The target was a peptidase YpeB-like protein from Gammaproteobacteria.

Target sequence: MHRFFPIIGLLVAVSGQAHHLDHEQALRMSRQGEILPVQQLLDSAIASHPDARLLDMKLRHKHGRYLYKLQLLDRSGQVYKLYFDAQSGELVKQKTYED

Starting nanobody, numbered sequentially rather than by an antibody scheme: QVQLVESGGGLVQAGGSLRLSCAASGRTFIFYSMGWFRQAQGKEREFVATISDADDSTYYTNSVKGRFTISRDDATNTVYLQMNSLKPEDTAIYYCAALLGGDSPDYRNPSSYDYWGQGTQVTVSS

This is the structural model for those sequences.
């Protein structure tokens, strides 16, 4: 049985395993109140993109600061990358994948 | 929003040194790759140096390797360009630029960068 998320999909000593750990770490930190829940940020993003689906979520940590990177796919096939300050909830950057 | 302010430019004799600084605003500075670009009169803006947000790896255009050093101080939200052994060909307006983590960034291309400073003039006399 593969423990792939629909975005990355591989749980061996390669990128898939690192991706799985990122999601568990984000959940743990959210429950501890260290960062905002990703669902709160996703709900905000989906309000602007009502038919969008989450393709990928990554959490970066550096020197006590946290950045969520979300990828959304809308109905038209357009991919959006959204970057949030995970502690304040501020949308820092939004970019269309196709430039 | 990230705002970038360059300082440290000026007039210097060939062979001299200058240290440029770029002060950045915002809590997310540490997630940006930082670059220096320059534009001589009548020329296009060209890449000088970058320092990666991932591992602080540095990259330089060939004409400045061994003379220029980019560095950053995340505690003060500041990036530096130490310019040694300056030549008249280094005369230009120098711009600081910031690029929030990209999956496949072309850090040599000005169009990849999200924010730009106003620039600081460096003039190297013979």
């Amino acid at each position: 049985m593969h423990r792939f998320f629909p975005i990355i999909g591989l749980l061996v000593a390669v990128s898939g395993q690192a991706h799985h750990l990122d999601h568990e770490q984000a959940l743990r930190m959210s429950r501890q109140g260290e960062i905002l829940p990703v669902q709160q940020l996703l709900d905000s993003a989906i309000a602007s993109h009502p038919d969008a689906r989450l393709l990928d979520m990554k959490l970066r940590h550096k020197h006590g600061r946290y950045l969520y990177k979300l990828q959304l796919l809308d109905r038209s096939g357009q991919v959006y990358k959204l970057y949030f300050d995970a502690q304040s909830g501020e949308l820092v950057k939004q970019k269309t994948y196709e430039d | 929003q990230v705002q970038l302010v360059e300082s440290g430019g000026g007039l210097v004799q060939a062979g001299g040194s200058l240290r440029l600084s770029c002060a950045a605003s915002g809590r997310t500075f540490i997630f940006y790759s930082m670059g220096w670009f320059r534009q001589a009169q009548g020329k296009e803006r060209e890449f000088v140096a970058t320092i990666s947000d991932a591992d602080d790896s540095t990259y330089y255009t060939n004409s400045v390797k061994g003379r220029f050093t980019i560095s950053r101080d995340d505690a003060t939200n500041t990036v530096y360009l130490q310019m040694n052994s300056l030549k008249p060909e280094d005369t230009a307006i120098y711009y600081c630029a910031a690029l929030l983590g990209g999956d496949s960034p072309d850090y040599r291309n000005p169009s990849s960068y999200d924010y730009w400073g106003q620039g600081t003039q460096v003039t190297v006399s013979s």

Every structure and every statement about binding here came from computation, and none from experimental measurement.

D114Y gave a worse predicted binder than the starting design, which served as the first baseline. In the nanobody's CDR3, D114 had rested against the target's K93 and formed a salt bridge with it. Tyrosine kept the contact but had no negative charge to offer the lysine, which probably accounted for the decline. Elsewhere, the binder's D74 picked up a salt bridge to target K62, although binder R72 also came close to that like-charged residue.

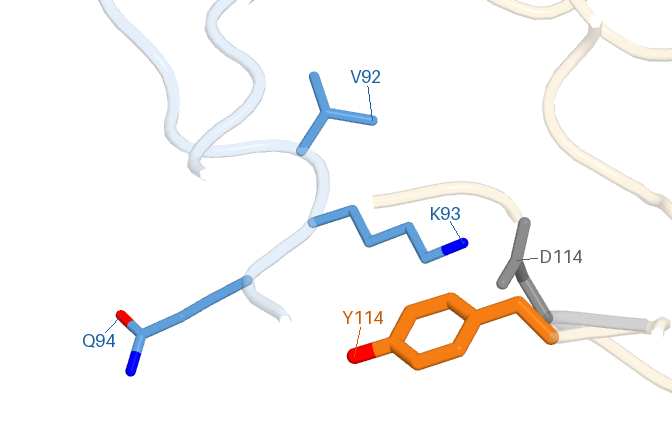
D114Y beside target V92, K93 and Q94, with the old binder laid onto the new pose, the old side chain in gray, the new one in orange and target residues in blue. These views use one predicted model apiece and draw its polar contacts as dashes; only those that persist from model to model count as bonds in the text.

For the L100F variant, predicted affinity for the target fell relative to the baseline. L100, also in CDR3, had lain against Y83 and K93 on the target's strands. Phenylalanine kept those neighbors and extended to target L67 and V92, while the binder's T28 also reached V92. The contacts alone did not explain the loss. Perhaps a rigid ring fitted this surface less comfortably than leucine did, despite touching more of it.

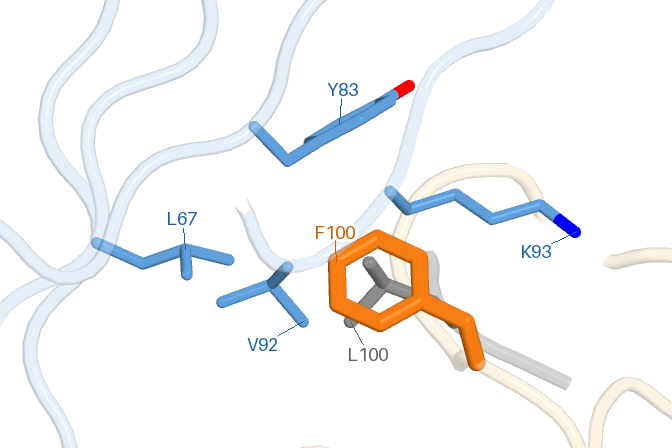
L100F with target L67, Y83, V92 and K93.

Once S104G+P105V was made, the modelled interaction with the target was strengthened, and this variant became the baseline. Neither of these CDR3 residues had made a consistent contact before. Afterward G104 still made none, and V105 only grazed target K95. The more telling change was nearby, where the binder's L100 gained a backbone hydrogen bond to target K93. Binder D103 lost its salt bridge to target K81, and binder R72 and D74 approached target K62, as they had with D114Y.

Adding a glycine and removing a proline both give a backbone more freedom, so the loop may have settled better against the target. Since the replacements came together, neither could be credited alone.

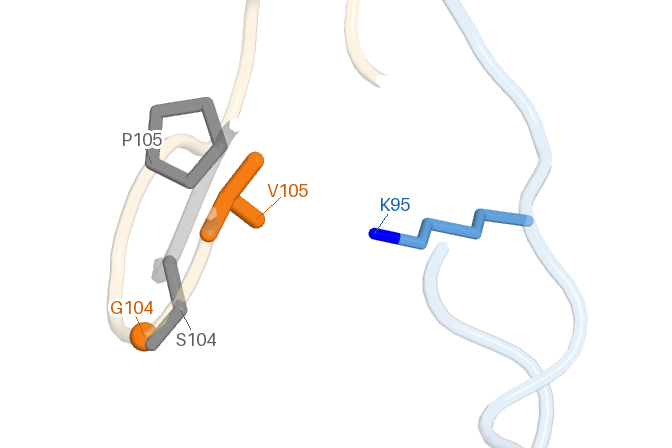
S104G+P105V with target K95.

Introducing Y115W brought an improvement in predicted binding, and it was carried into the baseline alongside S104G+P105V. At the end of CDR3, Y115 had only brushed the target's V92, whereas tryptophan lay against both V92 and K93. The larger indole plausibly covered the valine and the aliphatic stem of the lysine, adding nonpolar contact right beside the salt bridge from binder D114. The binder's R72 and D74 no longer contacted target K62, which suggested that this intermittent arrangement mattered little.

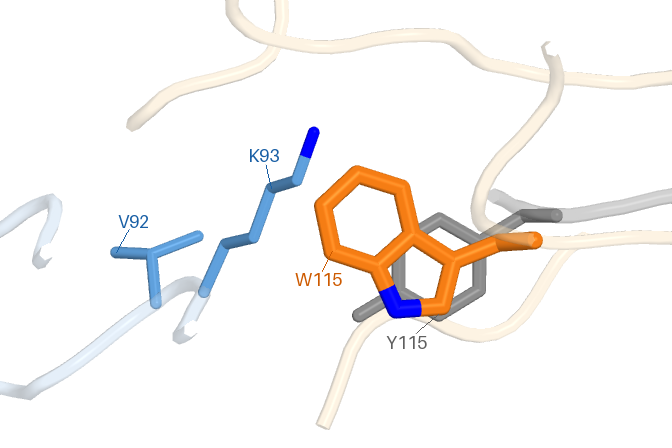
Y115W with target V92 and K93.

Set against this baseline, the F31N variant was predicted to bind far more weakly. F31 in CDR1 had been nestled among the target's R60, K62, R65, Y66 and L67, where the long stems of basic residues and a leucine offered a good nonpolar surface for a ring. With asparagine, the complex could not be placed reliably, so there were no new contacts to interpret. A small polar side chain presumably left much of that surface uncovered.

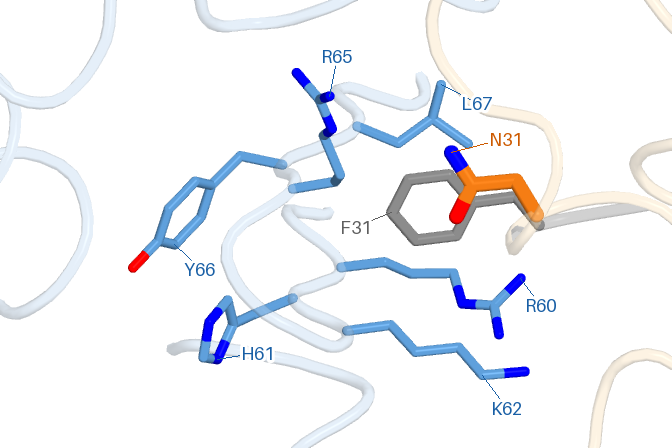
F31N laid onto the earlier design's pose, with target R60, H61, K62, R65, Y66 and L67.

When A54V was compared with the baseline, its predicted binding was about equivalent, and alanine was retained. A54 in CDR2 had made only glancing contact with target H19 and K62, and valine made similarly faint contact with target Q17. The position seemed to lie at the rim of the interface, where extra hydrophobic bulk had little to bury itself against.

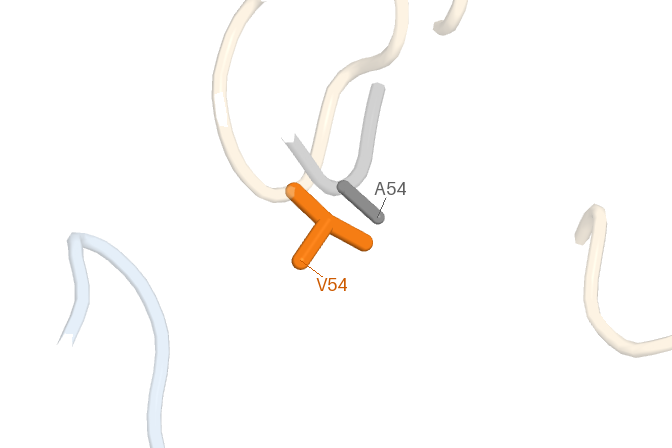
A54V, with no target residue near enough to be drawn.

R27Y+I30L produced a much worse predicted binder. R27 in CDR1 had formed a salt bridge with target D85 and a hydrogen bond with Q87 in a target loop, while lying along target R65 despite their shared charge. Tyrosine kept only the contact with R65. At binder position 30, leucine preserved isoleucine's backbone hydrogen bond to target K62 and its contacts with K62 and R65, and it added target H63. The binder's F31 also reached target H61. Losing the arginine's polar partners looked the likelier cause, though the pair did not separate the two effects.

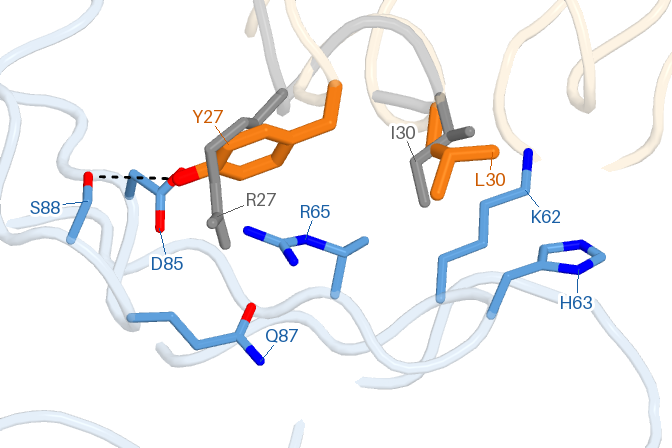
R27Y+I30L with target K62, H63, R65, D85, Q87 and S88.

With F31Q, predicted affinity dropped sharply from the baseline. Glutamine hydrogen-bonded to target R60 and to the backbone of target R65, but of the phenylalanine's broad packing it kept only the contact with L67. Its neighbors in the binder adjusted too. R27 lost its hydrogen bond to target Q87, T28 traded target D85 for V92, I30 reached target H63, and D53 gained a backbone hydrogen bond to target R60. The added hydrogen bonds apparently could not repay the loss of the ring, perhaps because such exposed polar groups are already well satisfied by water.

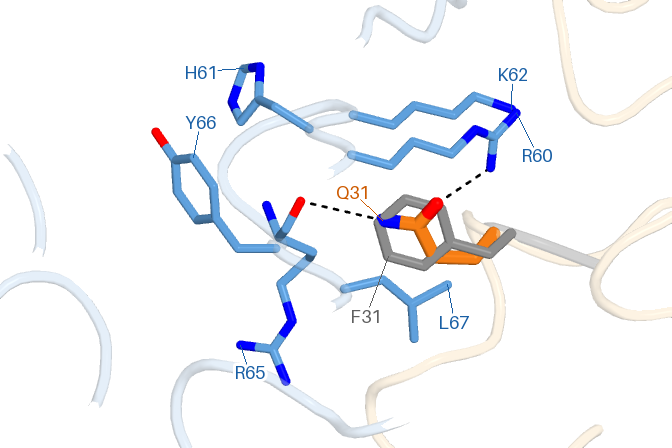
F31Q with target R60, H61, K62, R65, Y66 and L67.

Once R27L was made, the computed interaction was severely undermined. Leucine had no lasting contact with the target, so the arginine's links to target D85, Q87 and R65 all disappeared. The effect spread through the binder, with T28 leaving target D85 and W115 leaving target V92 and K93. This single replacement showed that position 27 mattered in its own right, and suggested that the arginine helped hold the whole nanobody in register.

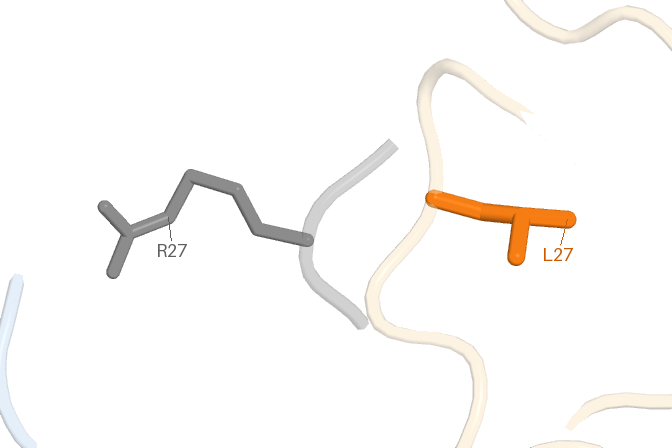
R27L with the old binder laid onto the new pose and no target residue within drawing range.

Introducing L100P led to a steep decline in predicted binding. In the baseline, the binder's L100 sat against target Y83, V92 and K93 and made its backbone hydrogen bond to K93. The proline variant yielded no trustworthy arrangement of the complex. Proline lacks an amide hydrogen, restricts the backbone and has less reach than leucine, and any of these could have disturbed this stretch of CDR3. Taken with L100F, the result suggested a site that was particular about shape.

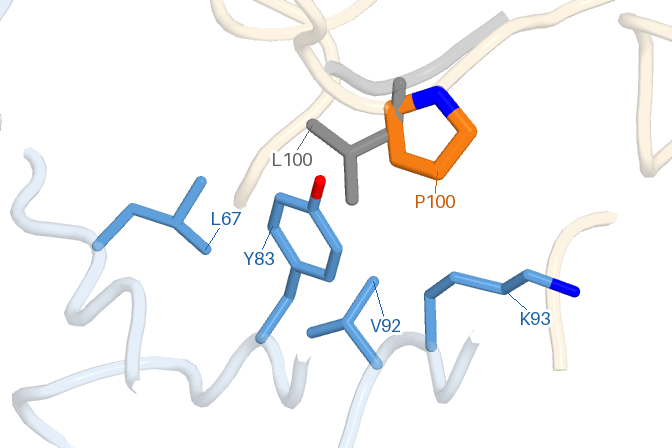
L100P with target L67, Y83, V92 and K93.

Next to the baseline, the R27Y+G101A variant was expected to bind much more weakly. Tyrosine again lay against target R65 without replacing the arginine's bonds to target D85 and Q87. In CDR3, G101 had just skimmed target Y83, and alanine added only faint contacts with target R60, L67 and K69. The binder's L100 gained target L67, while W115 lost target V92. The outcome matched the other variants lacking R27, so it said little about whether the alanine itself was tolerated.

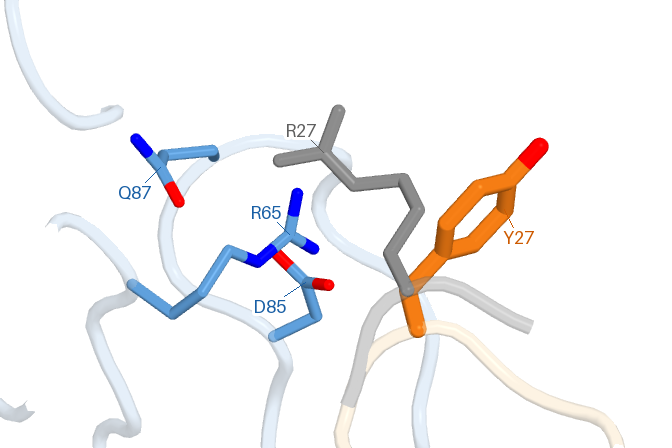
R27Y with target R65, D85 and Q87.

D114G+W115E was weighed against the baseline, and its predicted binding came out worse. The pair in effect moved the binder's negative charge along by one residue. G114 hardly reached target K93, and E115 took over the salt bridge but gave up the tryptophan's cover of target V92 and K93. The binder's L100 also lost its contact with V92 and its backbone hydrogen bond to K93. Binder T28 and Y32 moved onto V92, and binder R72 again neared the like-charged target K62. A salt bridge to K93 seemed insufficient without the packing that had surrounded it.

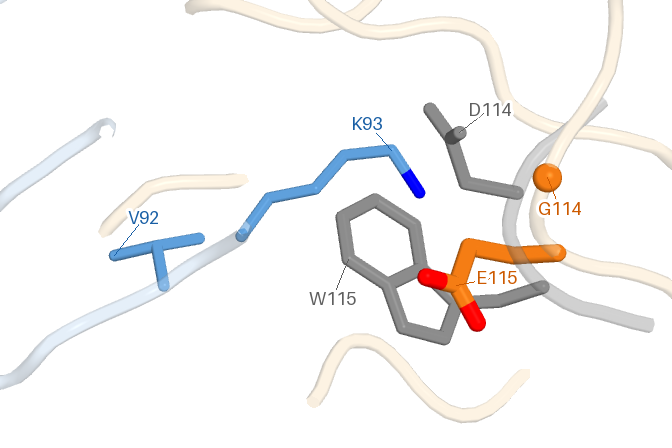
D114G+W115E with target V92 and K93.

T28G+A54E made for a far worse predicted binder. T28 in CDR1 had leaned on target D85, the partner of binder R27, and glycine lost that contact. At position 54, glutamate replaced alanine's marginal contacts with a salt bridge to target R60, which the binder's D53 already engaged in the baseline. Glycine may have loosened CDR1, or a further acid may have been unwelcome in an already acidic CDR2. The pair could not distinguish these possibilities, but the new salt bridge did not rescue it.

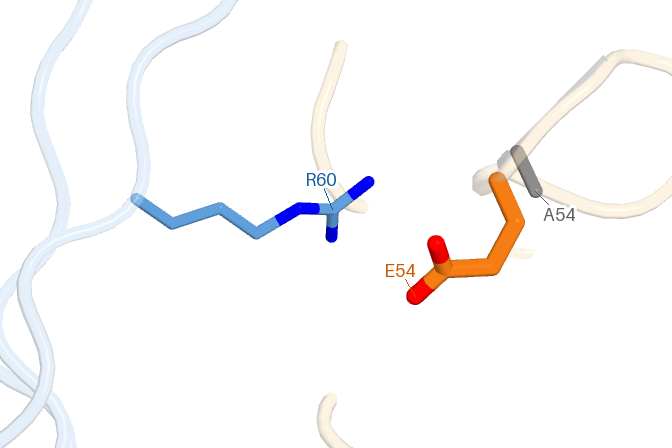
A54E with target R60.

For the F31Y+L100F variant, predicted affinity fell far below the baseline. The model gave no dependable pose, leaving it unclear what became of binder F31's contacts around target L67 and binder L100's contacts with target Y83, V92 and K93. L100F alone had been unfavorable in the starting design. Tyrosine's hydroxyl may have added a problem by entering a snug site, but F31Y was not tested alone.

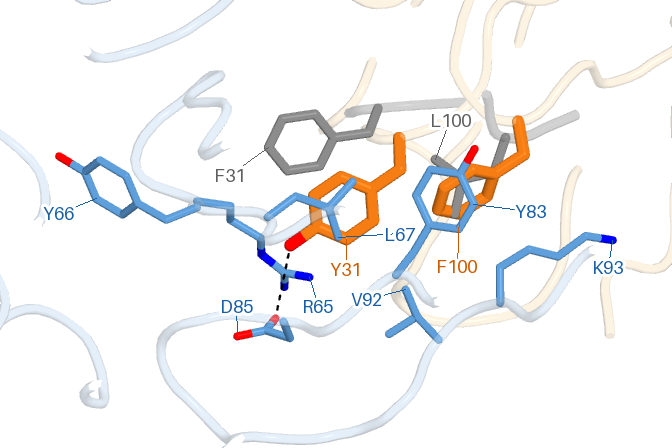
F31Y+L100F with target R65, Y66, L67, Y83, D85, V92 and K93.

Once I30D+F31E was made, the predicted interaction was greatly weakened, and the nanobody could not be positioned with confidence. Acids might have seemed a natural match for the target's R60, K62 and R65. However, the binder's I30 and F31 had met these residues through packing and, for I30, a backbone hydrogen bond to K62. As with the amides at position 31, the likely lesson was that this basic patch wanted nonpolar side chains against its hydrocarbon stems.

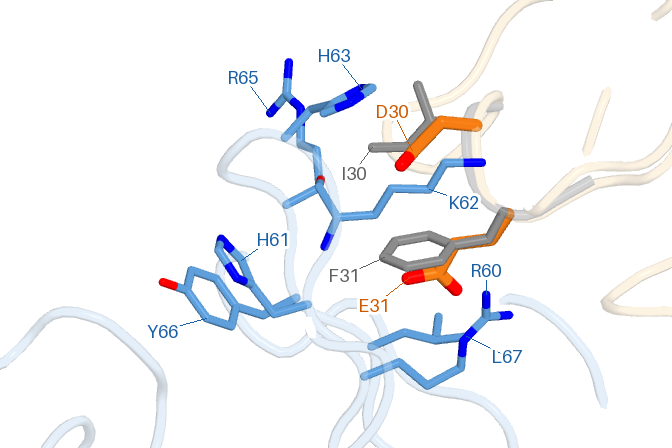
I30D+F31E laid onto the earlier design's pose, with target R60, H61, K62, H63, R65, Y66 and L67.

Introducing I30L+D114L brought a large decline in predicted binding, and no reliable pose emerged. Leucine at binder position 114 could not form the salt bridge with target K93. Leucine at position 30 had earlier preserved the contacts with target K62 and R65, but both variants containing it fared badly, so it could not be assumed harmless. The decline exceeded that of D114Y, although the baseline had changed since then, and its cause could not be pinned on either replacement.

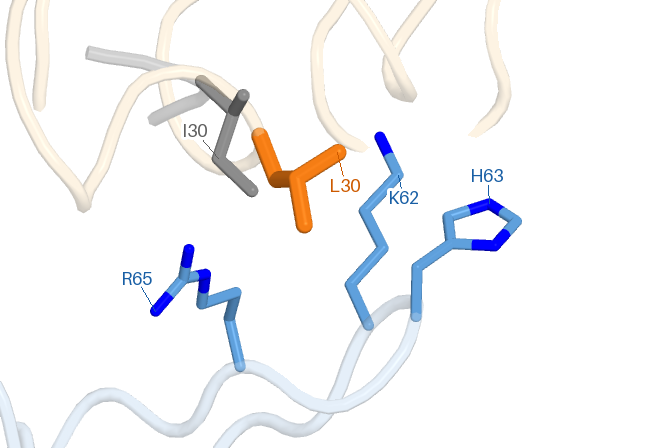
I30L with target K62, H63 and R65.

Compared with the baseline, the D114N variant was predicted to bind more weakly. Asparagine, nearly the same size and shape as aspartate, still lay against target K93 and formed a hydrogen bond in place of the salt bridge. No other contacts changed. This was the cleanest indication that the negative charge itself mattered, and it agreed with every other replacement at binder position 114.

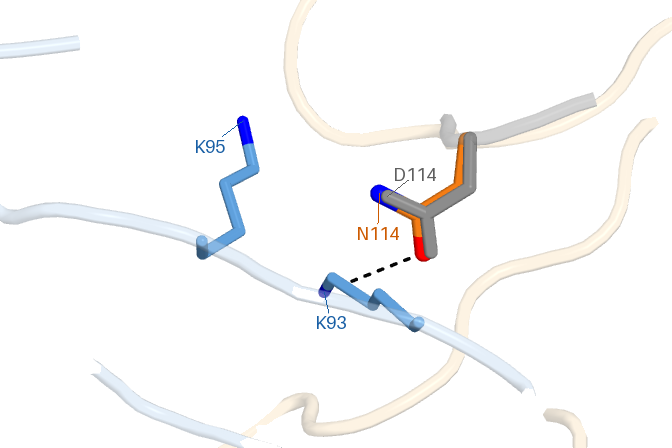
D114N with target K93 and K95.

A54I was assessed against the baseline, and its predicted binding was about the same, so it was not adopted. Isoleucine made no persistent contact, giving up even alanine's light touch on target H19 and K62. Like valine, it suggested that a larger aliphatic side chain at this edge of CDR2 neither helped nor hindered.

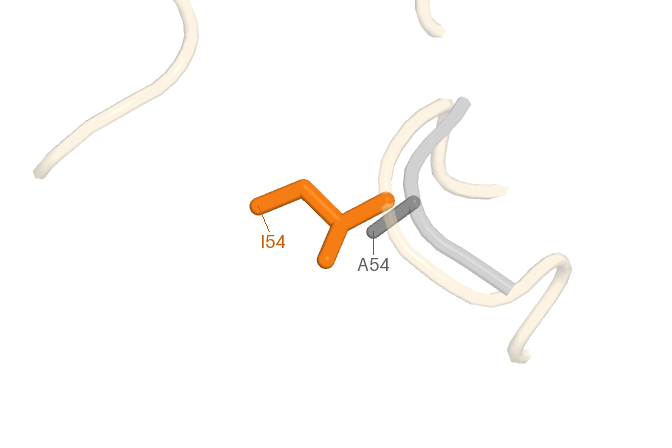
A54I, with no target residue close enough to appear.

The best design overall carried S104G+P105V+Y115W. It was predicted to bind better than the starting nanobody, and its modelled interface was of moderate confidence.

Final sequence: QVQLVESGGGLVQAGGSLRLSCAASGRTFIFYSMGWFRQAQGKEREFVATISDADDSTYYTNSVKGRFTISRDDATNTVYLQMNSLKPEDTAIYYCAALLGGDGVDYRNPSSYDWWGQGTQVTVSS

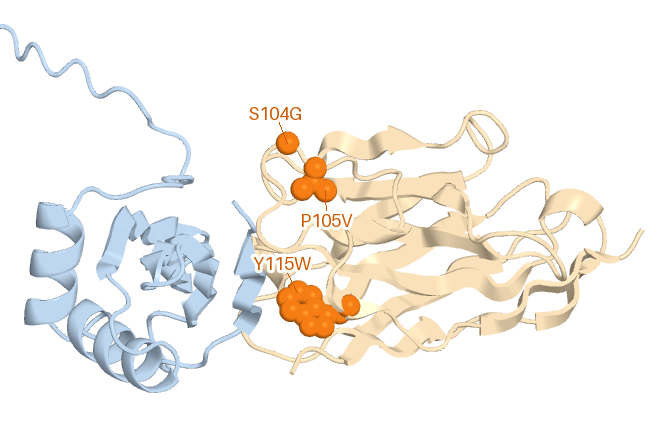
The whole final complex, with the target in pale blue, the binder in pale orange and the side chains that differ from the start as orange spheres.

The predictions favored a binder that held the target's strands with both CDR1 and CDR3. In CDR1, they called for arginine at 27 to engage target D85 and Q87, and phenylalanine at 31 to lie among target R60, K62, R65, Y66 and L67. T28 and I30 were best left in place, though they were only changed in pairs. In CDR3, the preferred set was leucine at 100, a negatively charged aspartate at 114 and a large aromatic tryptophan at 115, all gathered around target K93, with the leucine and tryptophan also covering target V92. The glycine and valine pair at 104 and 105 was favored too, perhaps for its effect on the loop. The binder's D53 and D103 supplied salt bridges to target R60 and K69 but were never varied, and position 54 accepted valine or isoleucine without benefit.

The predictions argued against removing the charges at binder positions 27 and 114, putting an amide or acid in place of F31, or exchanging L100 for phenylalanine or proline. On this lysine- and arginine-rich surface, they favored a few well-placed salt bridges alongside close nonpolar packing, and new polar contacts did not compensate when that packing was lost.